Student: The target is a NUDIX hydrolase from Kyrpidia, or possibly one domain of it: MRHSVLVFICALEPLRVLLLKRTAERGGWWQPVTGHVESGERPEEAAGRETREETGWMPDRLIRTPWTAQFEHLGQTYRHTVWIACCPRPFVPHLSSEHTDSRWVDPGRAEKMLFWPDNRELLFRVTDWLERQRRMDGGIT

The starting binder is a nanobody, numbered sequentially along its chain: QVQLVESGGGLVQAEGSLRLSCLVSGDYFSVFFMGWYRQAPGKQREFVARILILGSIKYADSVRGRFTISKDNSKKTLYLQMGSLQPEDTAVYYCRLNGFNGYWGQGTQVTVSS

Folding the sequences together gives this model.
């Protein structure tokens, strides 16, 4: 069993999701921040570390979701814990060598851009939850 | 599993002050948003104060300037400092944590006499 984190970075005003494009050598697809949990590292530490390494941004807070995903590849079982990091507005990330591009896109666009079906499902859950929080806050602002 | 325990309610005279506390037990990392609501007799529950998703604070217009919400992460406690209390503030006050599962406390009675 190998452990990974998946971090959905979302700007709230308006709701936008940050996607990163892998190098062509690594498949060239669009994805959220993701990476392995290192030996002796807790998942929350990995989520922060991967976010900083891949975007140059350190969020003030990471939200642990109750969602996980599990898959098998080449005889290995992988488990993702799913995290949300929020900011008020889009920023320009400083990409690592693992990615060649980044885009802030609305949830509908992000669904079309994400390569893996599991990431599309998790995106829906994340953005649906954020929209519900936004409606609750909007009714009282 | 998260449990909420409110305390600090009671009887107070008008213009008085109270501080409500909400102790959060269990998995604090799964609970992100915190707020206070209240319900007066014969009325619907209404919003009082909330810490928003980015950490900023919102108040109902009726309490702005009189009430202060705060939290202490080391004590896992949410607070509501209520000042300049009036009889119309009389209600059961509820702590709410708006995570992926919503959690309510049992409520604490605040009664403001004239």
């Amino acid at each position: 069993m190998r452990h990974s984190v998946l971090v959905f970075i979302c700007a709230l005003e308006p709701l936008r999701v940050l996607l990163l494009k892998r190098t062509a050598e690594r498949g060239g697809w669009w994805q959220p921040v993701t990476g392995h949990v290192e030996s002796g590292e807790r998942p929350e530490e990995a989520a922060g570390r991967e976010t900083r390494e891949e975007t140059g941004w350190m969020p003030d807070r990471l939200i642990r979701t109750p969602w996980t995903a599990q898959f098998e590849h080449l005889g290995q079982t992988y488990r993702h814990t799913v995290w949300i990091a929020c900011c008020p507005r889009p920023f320009v990330p400083h990409l690592s060598s693992e990615h060649t591009d980044s885009r802030w896109v609305d949830p509908g666009r992000a669904e079309k851009m994400l390569f893996w079906p599991d990431n599309r499902e998790l995106l829906f859950r994340v953005t649906d939850w954020l929209e519900r929080q936004r409606r609750m806050d909007g009714g009282i602002t | 599993q998260v449990q909420l325990v409110e305390s600090g309610g009671g009887l107070v005279q008008a213009e008085g002050s109270l501080r409500l506390s909400c102790l959060v037990s269990g998995d604090y990392f799964s609970v992100f948003f915190m707020g206070w609501y209240r319900q007066a007799p014969g009325k619907q529950r209404e919003f009082v104060a909330r810490i928003l998703i980015l950490g900023s604070i919102k108040y109902a217009d009726s309490v702005r300037g009189r009430f202060t919400i705060s939290k202490d992460n080391s004590k896992k406690t949410l607070y509501l400092q209520m000042g300049s209390l009036q009889p119309e503030d009389t209600a059961v006050y509820y702590c709410r944590l708006n995570g992926f599962n919503g959690y309510w406390g049992q409520g604490t009675q605040v009664t403001v006499s004239s």

Where do they meet?

Tutor: The site spans the target's loop residues L12, R61 to P66 and P88, strand residues W67, I84, C86 and C87, a helix carrying W129 and Q133, and the tail from R135 to T141. The nanobody faces it with all three CDRs and part of its framework. All structures and binding effects here are predictions from modelled interfaces, not measurements.

Student: What does R50->Y do in the binder's CDR2?

Tutor: The mutant is a poorer predicted binder than the starting design. R50 forms a salt bridge with the target's D137 and lies against its I140, whereas the tyrosine mutant cannot be placed reliably. Losing the positive charge beside an aspartate may be the cause.

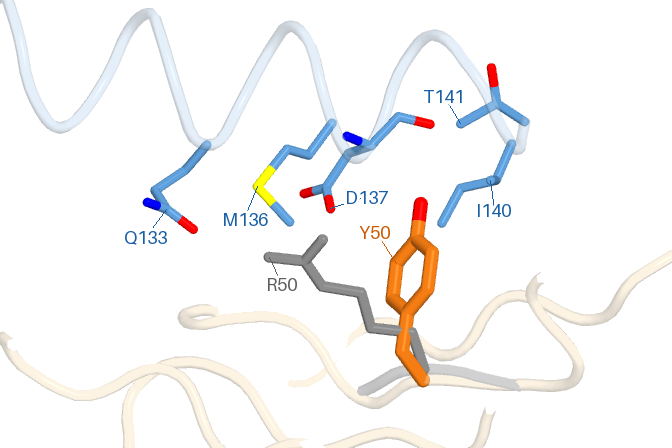
R50->Y laid onto the earlier pose near target Q133, M136, D137, I140 and T141, with the old side chain gray, the new one orange and target residues blue. In every panel, a dashed line is a polar contact in that particular model; the text goes by what most predictions agree on, which may be fewer bonds.

Student: What about G99->D in CDR3?

Tutor: Predicted affinity is higher, so this becomes the best design so far. Glycine and aspartate both just graze the target's W129, and the binder's R50 loses its contact with I140, so contacts don't explain the gain. Replacing a flexible glycine may steady the loop.

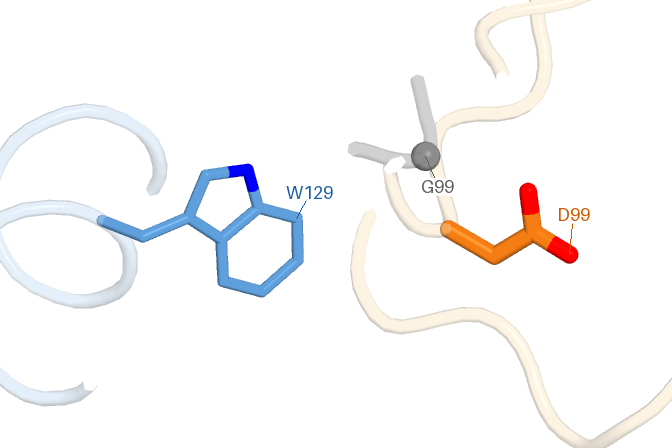
G99->D beside target W129.

Student: And I53->F in CDR2?

Tutor: It is predicted to bind worse than the best design so far. I53 rests against the target's R61, I63 and C86, and with phenylalanine the pose becomes uncertain. The ring is still hydrophobic, but may be too bulky there.

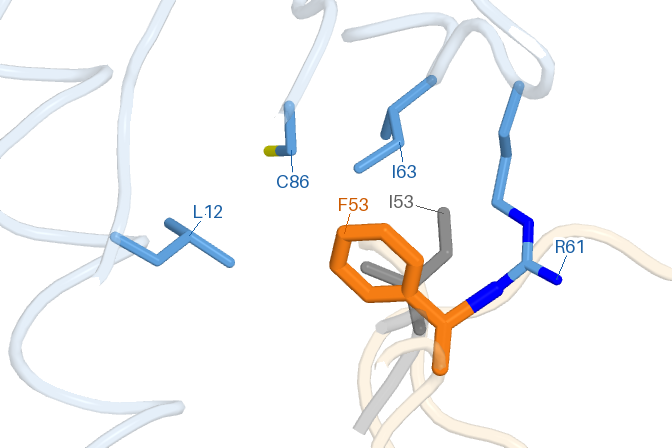
I53->F with target L12, R61, I63 and C86.

Student: How does I53->K/D99->E fare?

Tutor: It is a far poorer predicted binder, with no dependable pose. Lysine would bring a positive charge to where isoleucine meets the target's R61, I63 and C86, which looks unfavorable. But glutamate also lengthens the side chain near the target's W129, so neither edit can be blamed alone.

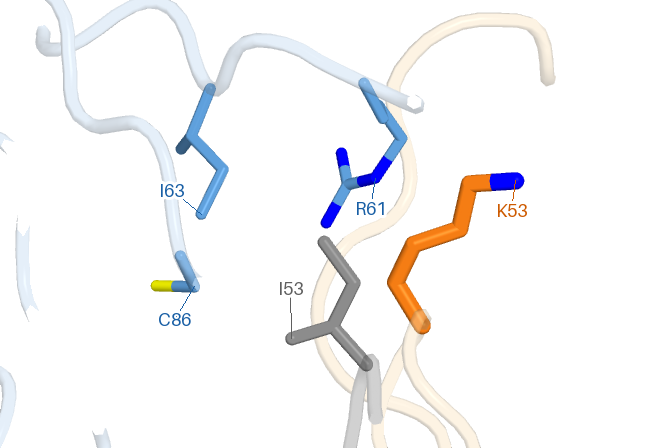
I53->K with target R61, I63 and C86.

Student: What happens with V31->I/L54->W, in CDR1 and CDR2?

Tutor: The pair is expected to hurt. V31 has no lasting target contact, while L54 nestles among the target's L12, C86, C87 and P88. The mutant's placement is unclear. Tryptophan may overfill that hydrophobic patch, though the two edits aren't separated.

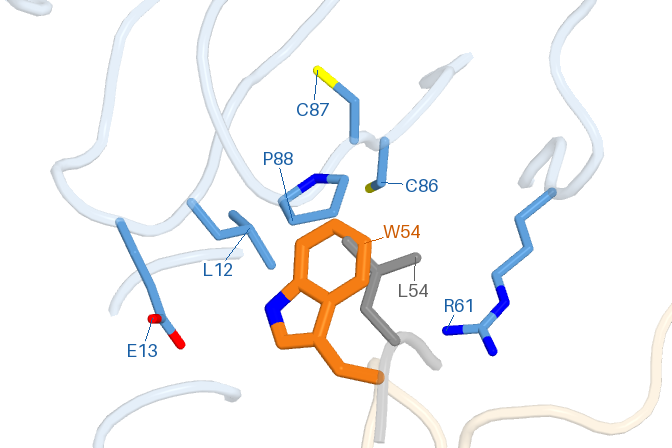
L54->W with target L12, E13, R61, C86, C87 and P88.

Student: What comes of S30->T in CDR1?

Tutor: Predicted affinity is about the same, and the edit is not kept. Serine brushes the target's R61, L62 and I63, while threonine holds no consistent contact. Backbone hydrogen bonds appear from binder I53 to target R61 and from binder N98 to target Q133, without a net benefit.

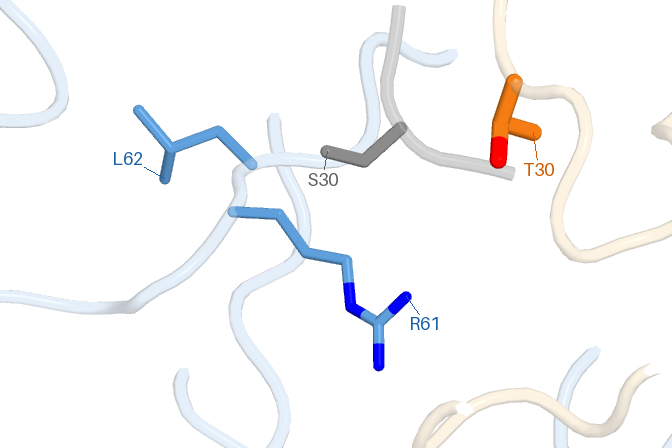
S30->T near target R61 and L62.

Student: And F100->V in CDR3?

Tutor: Predicted affinity is lower. The phenylalanine ring sits among the target's I63, T65, P66, W67 and W129, and with valine no clear binding arrangement emerges. Valine is probably too small to span that surface.

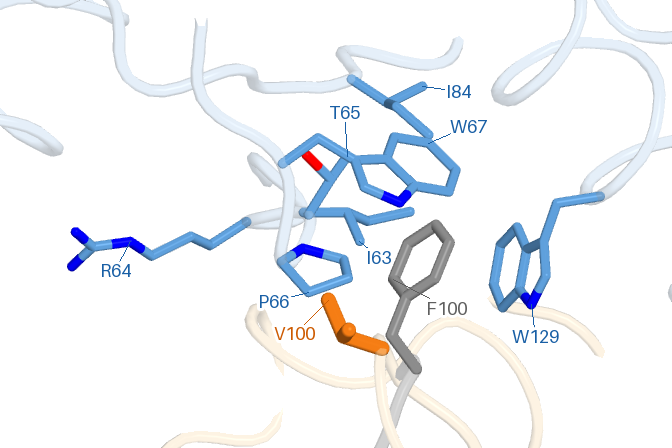
F100->V laid onto the earlier pose, with target I63, R64, T65, P66, W67, I84 and W129.

Student: What does R96->A do, at the base of CDR3?

Tutor: This mutant is predicted to bind far worse, and its pose is unresolved. R96 has no persistent target contact at this stage, so the contacts offer no explanation. It might support the loop's shape, or supply useful charge near the target's tail.

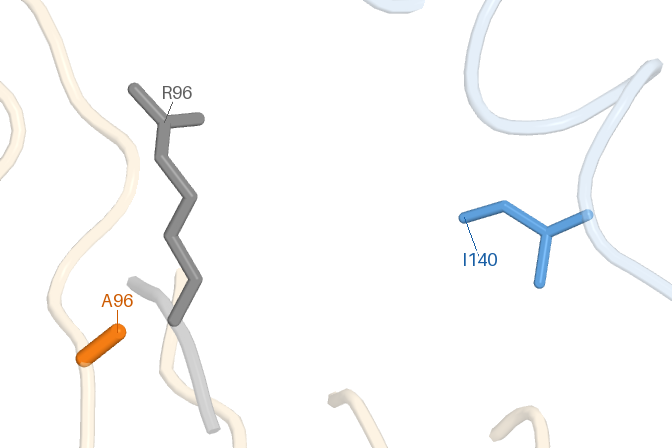
R96->A near target I140.

Student: How about F33->P in CDR1?

Tutor: It is a far better predicted binder and becomes the best design so far. Phenylalanine leans on the target's M136, whereas proline meets W129 on the helix. The binder's V31 also gains contact with target R61 and I63, and its R50 with M136. A compact, rigid residue may let CDR1 settle closer to the target.

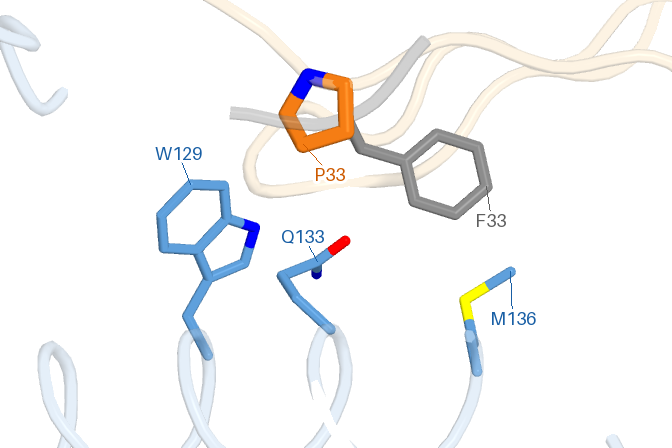
F33->P with target W129, Q133 and M136.

Student: And G55->D in CDR2?

Tutor: The edit is expected to help and is carried forward. Glycine only skims the target's R61, but aspartate forms a salt bridge with it, a likely source of the gain. Binder S30 adds a backbone hydrogen bond to that arginine, P33 reaches target Q133, and Y37 hydrogen-bonds to the backbone of target D137. Meanwhile, binder R50 loses its links to Q133, M136 and D137.

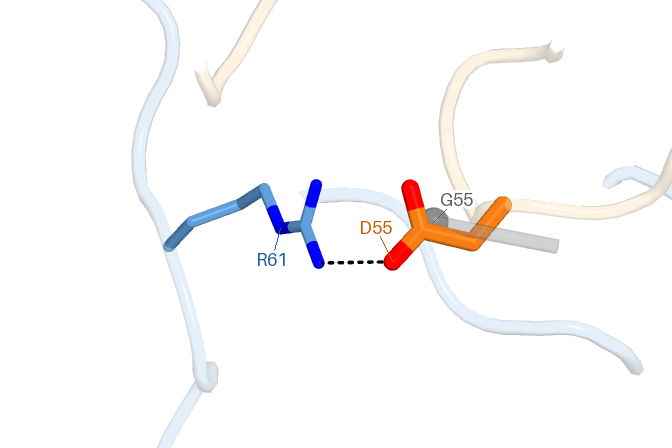
G55->D beside target R61.

Student: What is the effect of V31->W?

Tutor: Predicted affinity falls below that of the best design so far. Valine now lightly touches the target's R61 and I63, and tryptophan presses against R61. Binder R50 and N98 gain contact with target M136, and L52 with D137, but the binder's Y37 loses its hydrogen bond and its packing against target D137 and I140. The large ring may shift the whole nanobody, trading better contacts for weaker ones.

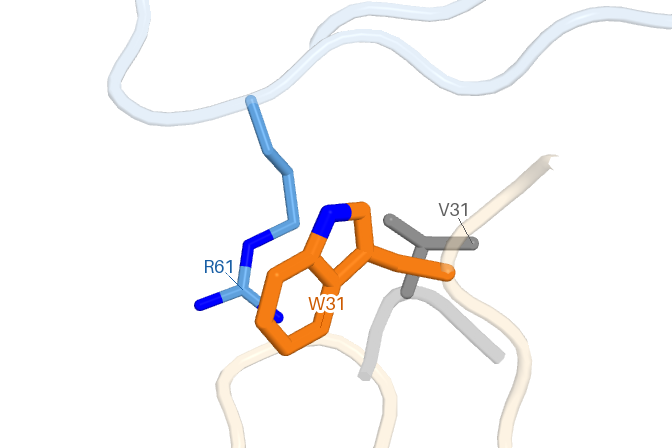
V31->W beside target R61.

Student: What about F100->I?

Tutor: It is predicted to bind far worse. F100 now contacts the target's I63, T65, P66, W67, I84 and W129, while the isoleucine mutant has no trustworthy pose. Together with the valine result, this suggests that hydrophobicity alone is insufficient, and that the broad, flat ring matters.

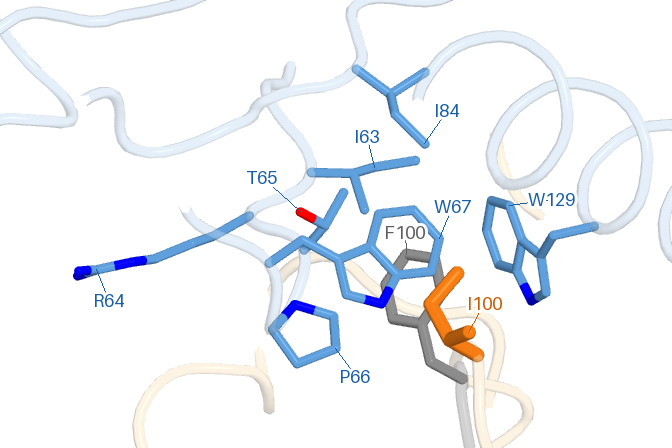
F100->I with target I63, R64, T65, P66, W67, I84 and W129.

Student: How does F29->L/Y59->R, in CDR1 and CDR2, turn out?

Tutor: Predicted affinity is higher, and both edits join the best design so far. Neither residue at 29 holds a target contact, and both residues at 59 only graze the target's M136. Elsewhere, binder R50 regains a hydrogen bond to target Q133 and contact with D137, while Y37 loses its packing against D137. The effect may be indirect, and neither edit can be credited alone.

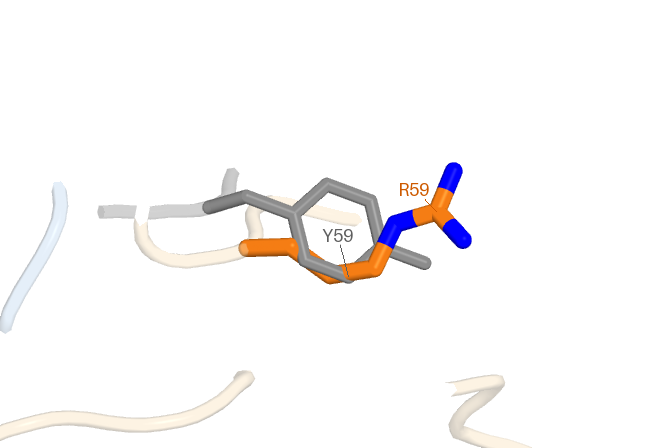
Y59->R, with no target residue close enough to be drawn.

Student: And R59->K?

Tutor: Predicted binding is essentially unchanged, so arginine stays. Both side chains are long and positive, and both make only glancing contact with the target's M136. This doesn't show whether the charge itself matters.

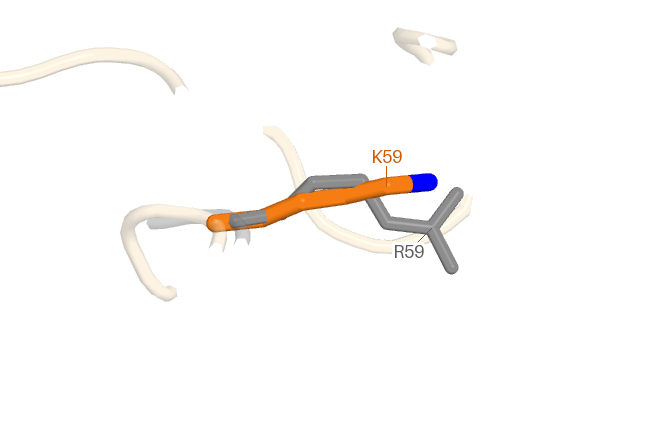
R59->K, with no target residue near enough to be drawn.

Student: What does D99->G do?

Tutor: Restoring glycine is expected to hurt, so aspartate stays. Either residue makes a backbone hydrogen bond to the target's W129, so that bond cannot explain the difference. The result agrees with the earlier G99->D mutant, and again suggests an indirect role, perhaps in loop shape.

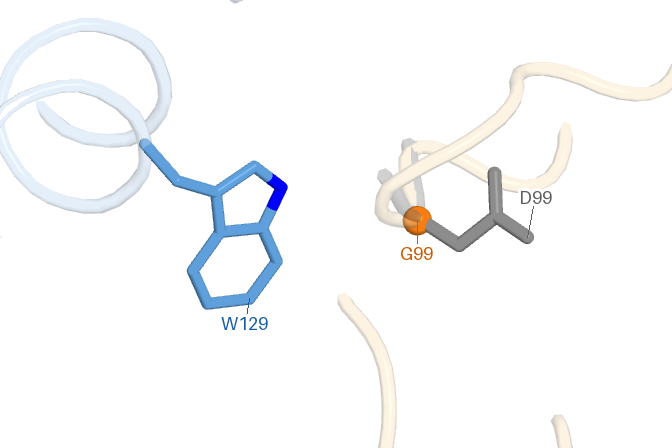
D99->G beside target W129.

Student: Which design is best overall?

Tutor: The one carrying F29->L/F33->P/G55->D/Y59->R/G99->D. It is a far better predicted binder than the start, and its interface is modelled with confidence.

Its sequence is: QVQLVESGGGLVQAEGSLRLSCLVSGDYLSVFPMGWYRQAPGKQREFVARILILDSIKRADSVRGRFTISKDNSKKTLYLQMGSLQPEDTAVYYCRLNDFNGYWGQGTQVTVSS

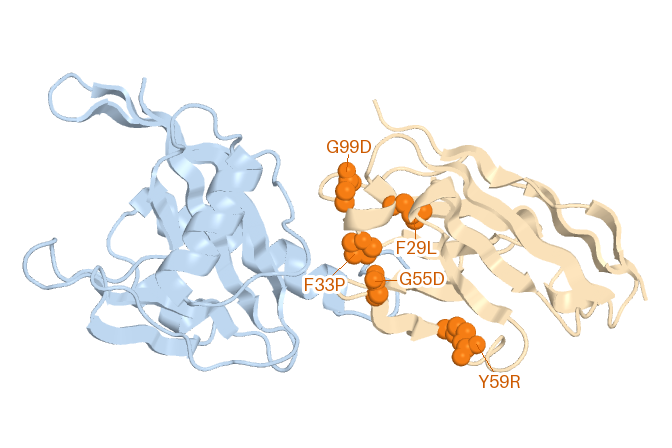
The whole final complex, with the target pale blue, the binder pale orange and side chains that differ from the start as orange spheres.

Student: So what does this target want from a binder?

Tutor: The predictions favor a hydrophobic center with closely matched shapes. The binder needs an aromatic ring at 100, between the target's I63 to W67 stretch, I84 and W129, and a compact proline at 33 against W129 and Q133, with F32 alongside. Medium aliphatic side chains appear to suit 53 and 54, around the target's C86.

Around that center, they favor aspartate at binder position 55 to pair with the target's R61, and arginine at 50 to hydrogen-bond with Q133 and the backbone of R135. The framework's Y37, F47 and W104 hold the target's tail, as does R96, which reaches I140 in the final design. Aspartate at 99 is preferred to glycine, while 30 tolerates serine or threonine and 59 arginine or lysine.

The predictions argue against valine or isoleucine at 100, bulky rings at 31 or 53, tyrosine at 50 and alanine at 96. Lysine at 53 and tryptophan at 54 are also suspect, although each appears only alongside another edit.